The target is a toxin from Pseudomonadota, and the binder is a nanobody whose residues, like the target's, are numbered sequentially along the chain shown.

Target sequence: MLTINGWTILAHPLFLDQLEKLIGAVEELKEKKPHEYQKKPSTKLLAALNKLLFQSIPTDPTAAVYRQGGTLGEAHKHWFRAKFGNGRFRLFFRYSSAEKIIIFAWVNDETKLRTYGSRTDAYKVFKAMLQKGNPPDDWDALCASASDQATVDRLGKSSPPNS

Starting nanobody, the first working design: QVQLVESGGGLAQAGGSLRLSCAASGRTDSIYFMAWFRQPPGKEREFVAAGYWSSDTTYYADSVKGRFTISRDNAKNTVYLQMNSLKPEDTAVYYCAAKVRLPGGSDPFAVYWGQGTQVTVSS

Modelled complex:
Amino acid sequence: MLTINGWTILAHPLFLDQLEKLIGAVEELKEKKPHEYQKKPSTKLLAALNKLLFQSIPTDPTAAVYRQGGTLGEAHKHWFRAKFGNGRFRLFFRYSSAEKIIIFAWVNDETKLRTYGSRTDAYKVFKAMLQKGNPPDDWDALCASASDQATVDRLGKSSPPNS
Amino acid sequence: QVQLVESGGGLAQAGGSLRLSCAASGRTDSIYFMAWFRQPPGKEREFVAAGYWSSDTTYYADSVKGRFTISRDNAKNTVYLQMNSLKPEDTAVYYCAAKVRLPGGSDPFAVYWGQGTQVTVSS
């Protein structure tokens, strides 16, 4: 399992689907425009997301900036989010200080924000997903969803390259 | 290593009942958490119910609260899902999962999954 600053890093399959699509988009840009792709929006978005996943959040997932308060409802205050992309995107995650585990669960889609007309739609969508059990709201169920070997391997393959 | 085998699936009518079983074998003394998930046709897998191996603490998805009950038989290393008041929306492949503690090393736990059992609820 991937460990950063003593935190075990896991990801839910929902988030891995999103991350892999973004990586694939950047890889395609790199192949087509190898000297320009670093300036493209998808590449900048992936860089910002990678910084959150592998640097900022593992430095201190308890930071007050990640607290969403009661926006998902009083029963869901144990969910946190990091804003990125000039505040257009929210990365939802949980952590356990006792187990030293961080689990990244979902990012809102900018297209869905335009469809629903406000940034608060990200919270409504994620709350509805939790109510349906995907991702699970229970901590150990969430861990189970993120911990099968295939899912752990997908996250390892999605870690940023050194070059 | 833990192996999980689900059973008890089949065809039921709306309003009916089924009882699923998940038999655990191998290093079962390390299991501390068991859960049921389901995958409806054409949809992603979703959480159903969970319980702890050594306590009465249980959790349920909103869609099954009051209708489904998770229980455990320690002597048989088996977890059950009693499904009452079945609805066509409960049609899915049901999976059992176990979270186990690992002794020592860099990985403090592992998760094992069963093969799944089909539940079909007709109207």

Everything here is computed: a structure prediction model supplies the poses, and its interface score, not a laboratory assay, decides whether a mutant ranks higher or lower.

The first mutant carries D to N at position 107, in CDR3 of the nanobody. It ranks level with the working design, which stays unchanged. The original D107 makes only marginal contact with the target's M1, and N107 makes no lasting contact at all. Elsewhere, the binder's F109 gains packing against the target's E99. The substitution removes a negative charge but keeps a small polar side chain, and since the old residue did little at the interface, there was probably little to lose.

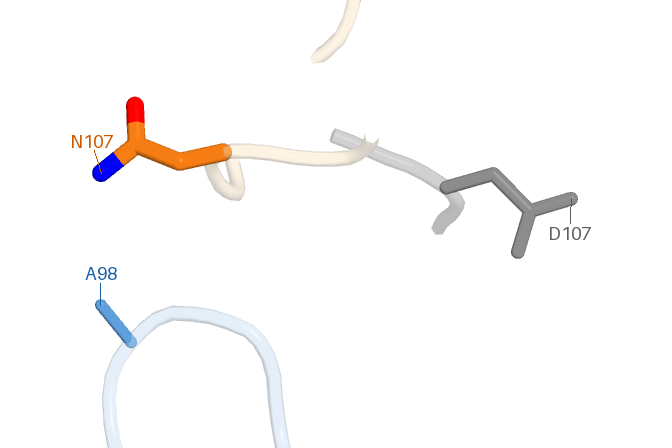
D to N at position 107, with the old side chain in gray, the new one in orange and the target's A98 in blue, the old binder being laid onto the new pose. Only one of the repeated predictions is pictured each time, with dashes for its possible hydrogen bonds; a bond that most other predictions lack is treated as absent in the text.

The second mutant places T at the same position, D to T at 107. Again the predicted binding is essentially unchanged, and the working design stands. T107 loses the slight contact with the target's M1 and finds no steady replacement, although the binder's F33 now also packs against the target's D138. Threonine is small, and probably offers too little surface to add much here.

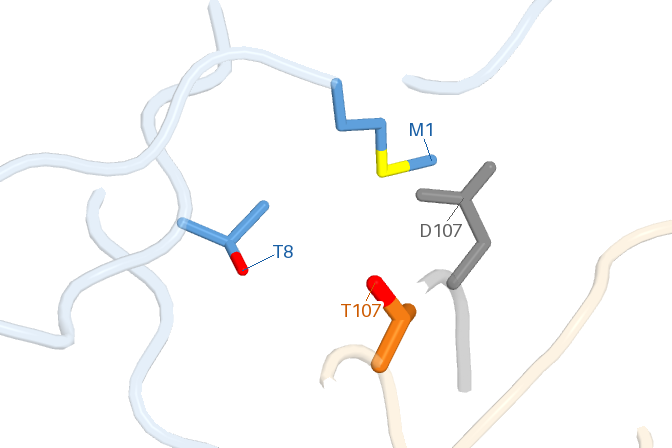
D to T at position 107, with the target's M1 and T8.

The next substitution is F to A at position 33, in CDR1. This mutant ranks lower and is not carried forward. In the working design, F33 lies against the target's D140 and A141. With alanine there, the model no longer settles on a trustworthy placement, so no new contacts can be read. A likely reason is the loss of the large aromatic side chain, which leaves little to cover that surface.

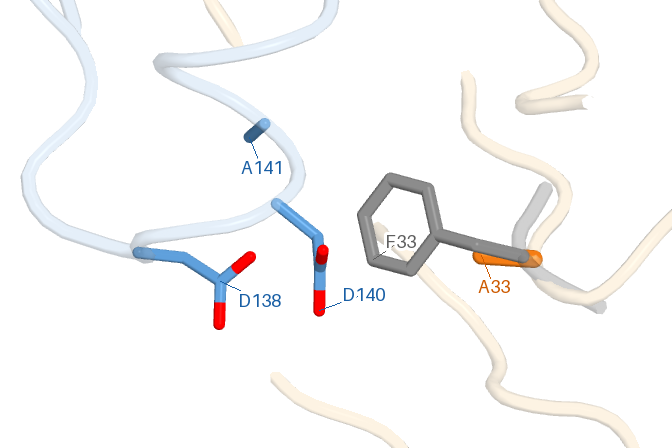
F to A at position 33, laid onto the earlier design's pose, with the target's D138, D140 and A141.

At position 99, in CDR3, the substitution is K to P. The mutant ranks lower, and the working design is kept. K99 forms salt bridges with the target's E99 and D140 and also packs against D140 and C143. Proline carries no charge and cannot form those salt bridges, which plausibly accounts for the weaker predicted binding. The pose is too uncertain to show what P99 does instead.

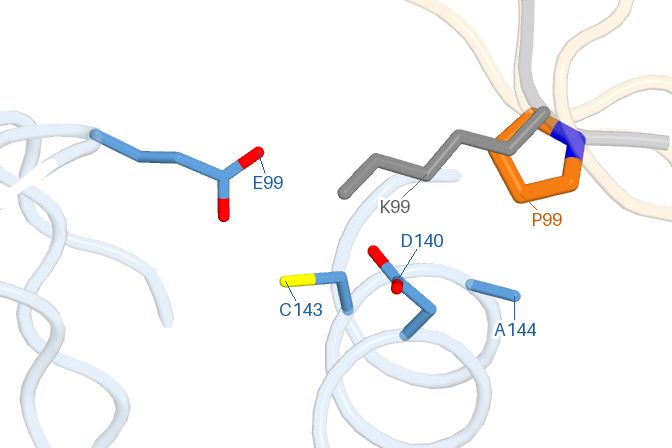
K to P at position 99, laid onto the earlier design's pose, with the target's E99, D140, C143 and A144.

V to L at position 111, also in CDR3, gives a mutant that ranks below the working design, so valine stays. V111 packs against the target's A144 and S147. Leucine is just as hydrophobic but larger, and the extra bulk may not fit well at this point. That remains tentative, because the model gives no dependable pose for the mutant.

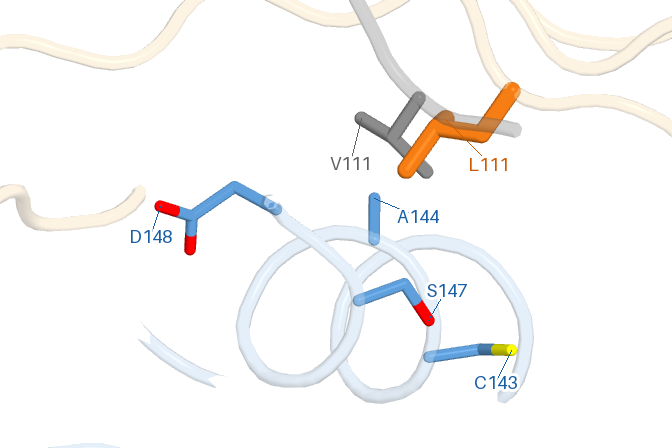
V to L at position 111, with the target's C143, A144, S147 and D148.

Position 99 changes again, this time K to H. Predicted binding is weaker, and lysine is retained. The residue being replaced bridges the target's acidic E99 and D140. Histidine is mostly uncharged at neutral pH, so it is probably a poorer partner for two acids. Its contacts cannot be read with any confidence.

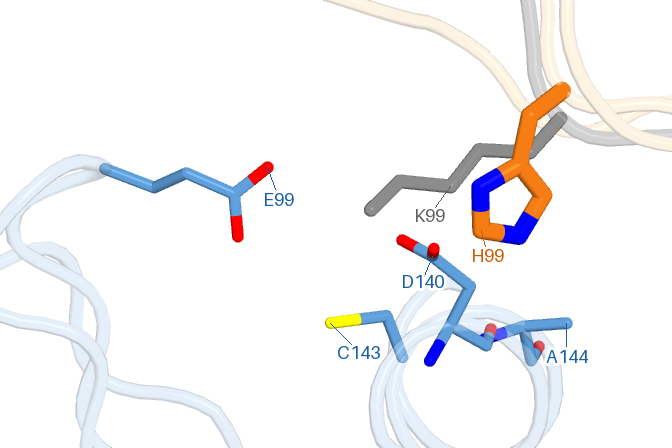
K to H at position 99, with the target's E99, D140, C143 and A144.

V to N at position 111 keeps the side chain close to valine's size but makes it polar. The mutant ranks lower, and the working design does not change. The packing of V111 against the target's A144 and S147 is no longer reliably predicted, and nothing certain takes its place. An amide is likely to be a worse match than a hydrophobic side chain for the methyl group of A144.

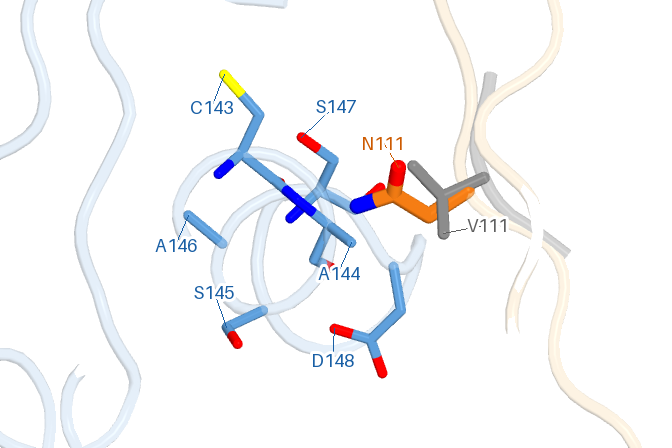
V to N at position 111, laid onto the earlier design's pose, with the target's C143, A144, S145, A146, S147 and D148.

In CDR2, the substitution is Y to L at position 52. It ranks lower and is dropped. Y52 both hydrogen-bonds to the target's D140 and packs against it. Leucine has no polar group in its side chain, so it cannot replace that hydrogen bond, which probably contributes to the weaker prediction. The mutant's own interface is left unresolved.

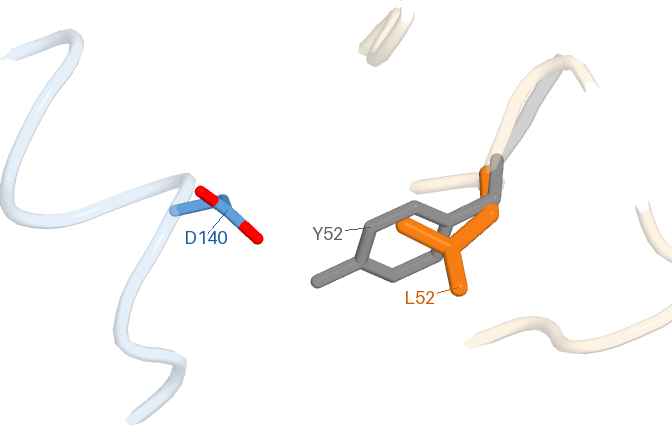
Y to L at position 52, laid onto the earlier design's pose, with the target's D140.

K to F at position 99 exchanges a charged side chain for a large aromatic one. The mutant ranks lower, and K99 stays in the working design. Phenylalanine could in principle keep some packing near the target's D140 and C143, but it cannot form a salt bridge with E99 or D140. The missing charge is the simplest explanation, though the model offers no firm pose to test it against.

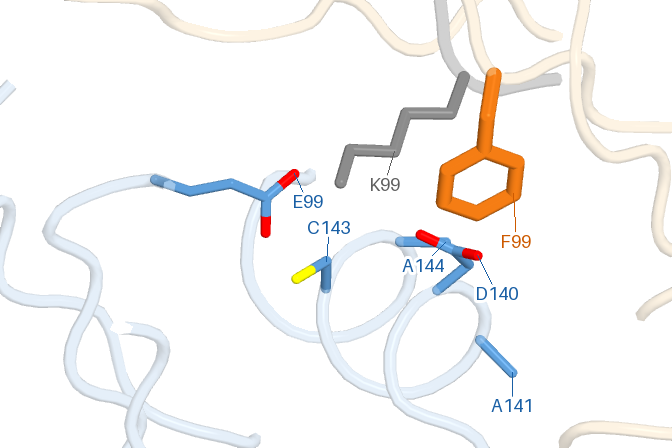
K to F at position 99, with the target's E99, D140, A141, C143 and A144.

Back in CDR1, the substitution is F to N at position 33. Its predicted binding is weaker than that of the working design, which remains as it was. F33 had packed against the target's D140 and A141, and no such contact can be confirmed for N33. Asparagine is smaller and polar, so it likely gives up the hydrophobic cover that the aromatic ring provides.

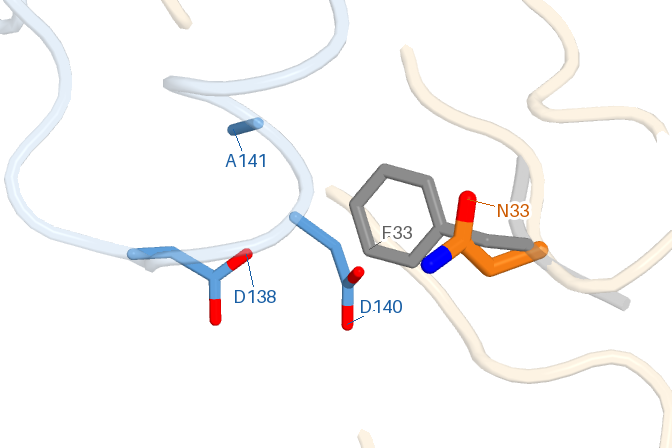
F to N at position 33, laid onto the earlier design's pose, with the target's D138, D140 and A141.

F to L at the same position 33 preserves hydrophobic character without the ring. This mutant also ranks lower, and phenylalanine is kept. The established packing on the target's D140 and A141 is not recovered in any pose the model trusts. Hydrophobicity alone therefore seems insufficient here; the breadth of the aromatic side chain may matter as well.

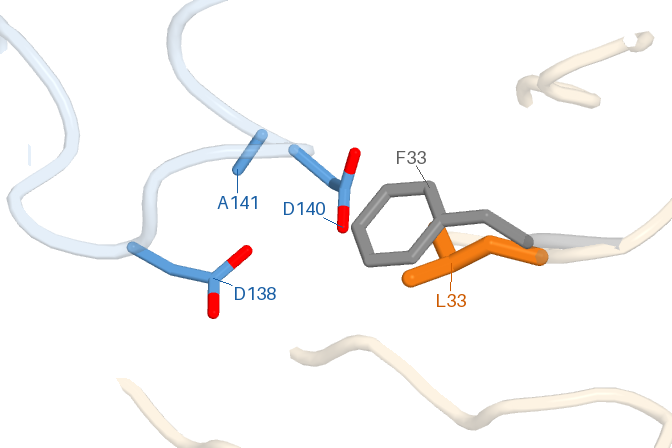
F to L at position 33, laid onto the earlier design's pose, with the target's D138, D140 and A141.

With F to S at position 33, the side chain becomes both small and polar. The mutant ranks lower, leaving the working design in place. Serine probably cannot fill the space that F33 occupies beside the target's D140 and A141, and the prediction is too unsure to reveal any compensating contact.

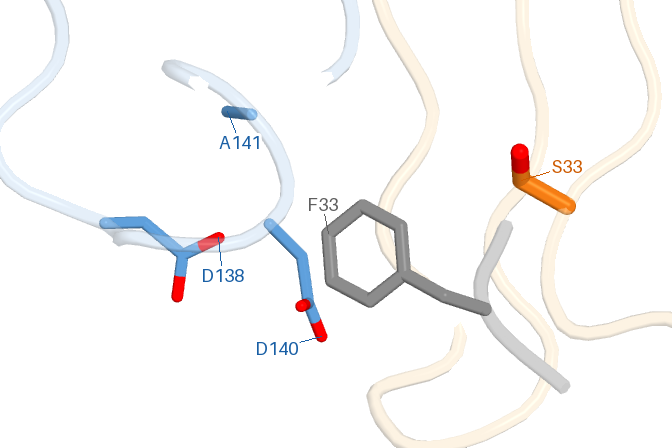
F to S at position 33, with the target's D138, D140 and A141.

Y to R at position 59, in CDR2, is the next substitution. It ranks far higher, and the working design now carries R59. Y59 packed against the target's D138; R59 keeps that packing and adds a salt bridge to the same residue. Two other contacts appear as well: the binder's R45 forms a salt bridge with the target's D148, and Y52 hydrogen-bonds to D138. Placing a positive charge beside an acidic residue is a plausible source of the large predicted gain.

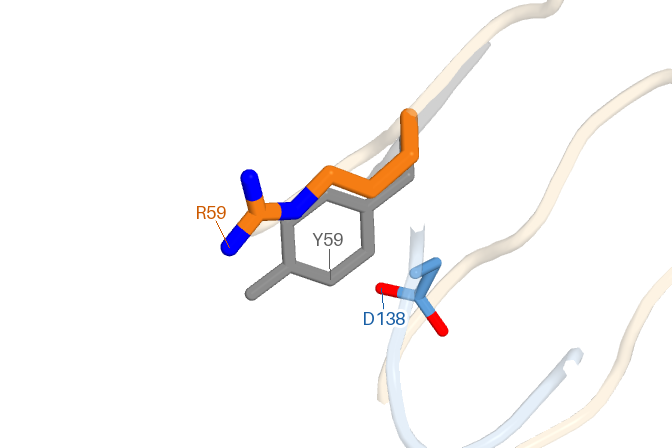
Y to R at position 59, with the target's D138.

On that background, S to D at position 54, again in CDR2, ranks higher and is carried forward. The contacts do not explain why. Neither S54 nor D54 holds a steady contact with the target, and the only listed change is a loss, that of the salt bridge between the binder's R45 and the target's D148. The working design now contains both R59 and D54.

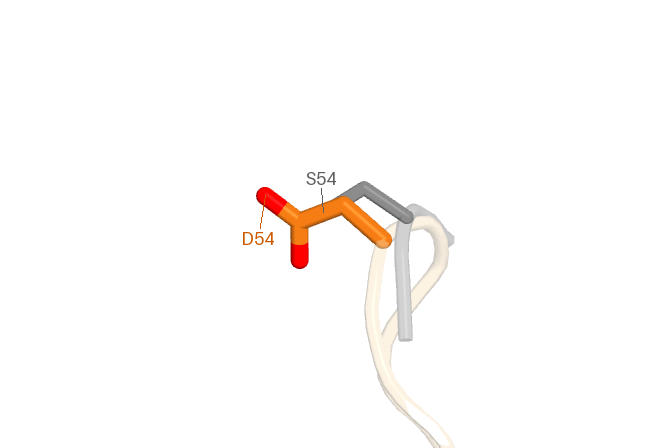
S to D at position 54, where no target residue is close enough to be drawn.

Position 107 returns with D to L. The mutant ranks higher than the working design and replaces it, so L107 joins R59 and D54. Where D107 only grazed the target's M1, L107 packs against M1, T8 and I101. The neighbouring P108 of the binder also gains packing on the target's E99. There is a cost: the binder's K99 loses its salt bridge with E99 and its packing on C143, while keeping its contacts with D140. The new hydrophobic contact probably outweighs that loss in the prediction.

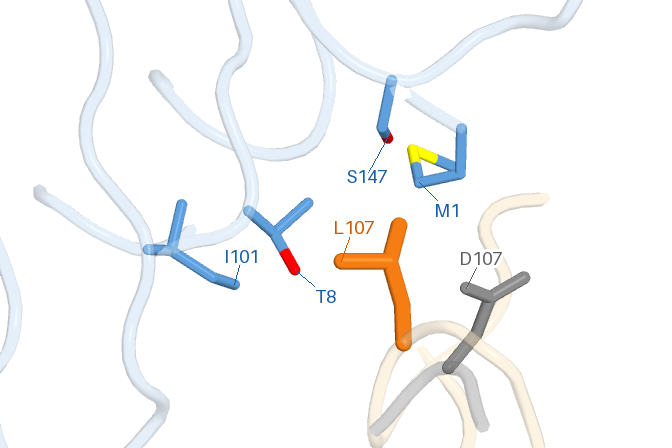
D to L at position 107, with the target's M1, T8, I101 and S147.

F to I at position 33 is tried on this updated design. It ranks far lower, and F33 remains. The phenylalanine still packs against the target's D140 and A141, whereas the placement of I33 cannot be trusted. Isoleucine is hydrophobic but branched and not aromatic, so it is probably a poor stand-in for the flat ring.

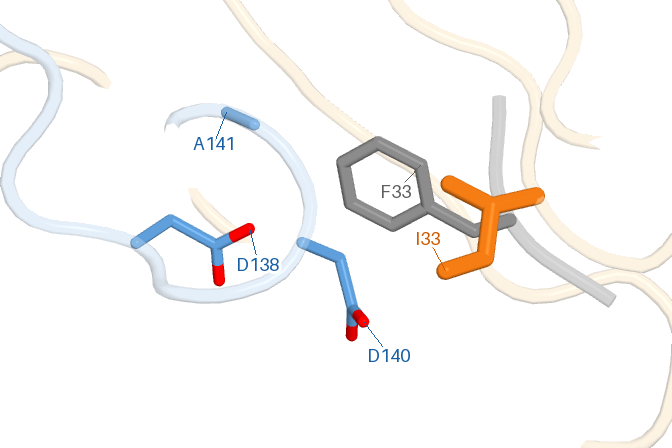
F to I at position 33, with the target's D138, D140 and A141.

K to R at position 99 retains the positive charge. Even so, the mutant ranks lower, and the working design keeps lysine. Judged locally, R99 does more than K99: it forms salt bridges with the target's E99 and D140 and packs against D140 and C143. The binder's Y32 also gains a hydrogen bond to D140 and packing on it, and V111 gains packing on S147. However, L107 loses all its packing on the target's M1, T8 and I101. The bulkier arginine may be accommodated at the expense of that hydrophobic contact.

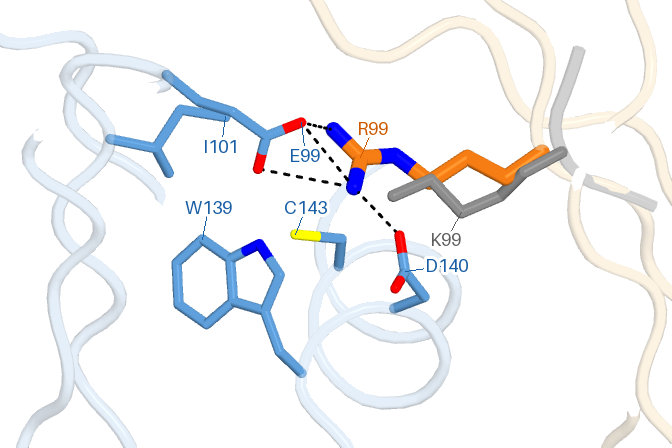
K to R at position 99, with the target's E99, I101, W139, D140 and C143.

The overall best is therefore the working design with three substitutions, Y to R at position 59, S to D at position 54 and D to L at position 107. It ranks far higher than the starting nanobody, and its interface is predicted with confidence.

Final nanobody: QVQLVESGGGLAQAGGSLRLSCAASGRTDSIYFMAWFRQPPGKEREFVAAGYWDSDTTRYADSVKGRFTISRDNAKNTVYLQMNSLKPEDTAVYYCAAKVRLPGGSLPFAVYWGQGTQVTVSS

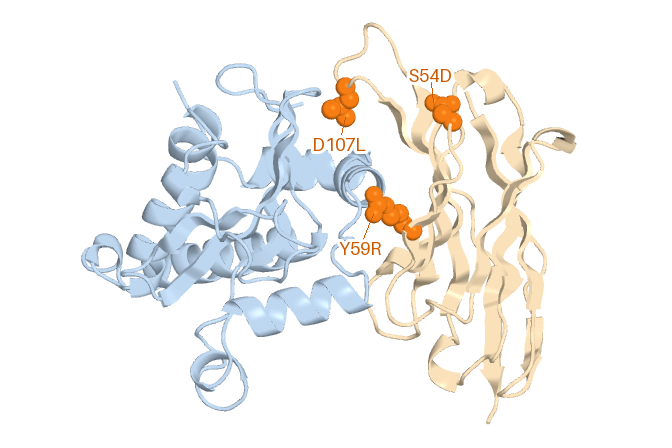
The whole final complex, with the target in pale blue, the binder in pale orange and the side chains that differ from the start as orange spheres.

Taken together, the predictions favor a binder that answers the target's acidic patch with positive charge and aromatic side chains, and its nearby hydrophobic surface with matching hydrophobic ones. At position 59, arginine is preferred to tyrosine, probably for its salt bridge with the target's D138. Position 99 favors lysine: uncharged or weakly charged replacements rank lower, but so does arginine, so charge is not the only requirement. Position 33 favors phenylalanine over every smaller, polar or aliphatic side chain tried, and position 52 favors tyrosine over leucine. At position 111, valine is preferred to both a larger hydrophobic residue and a polar one of similar size. Position 107 favors leucine, which reaches the target's M1, T8 and I101; N and T bring no gain there, so merely removing the aspartate's charge does not appear to be enough. Aspartate at position 54 also helps in the prediction, for reasons the contacts leave open. The binder's F37, F47, F109 and W113 also pack against the target in the final design, but they were never varied, so their importance is untested. What to avoid is trimming the aromatic residue at 33, giving up the lysine at 99, or gaining a local contact that costs the hydrophobic packing of L107.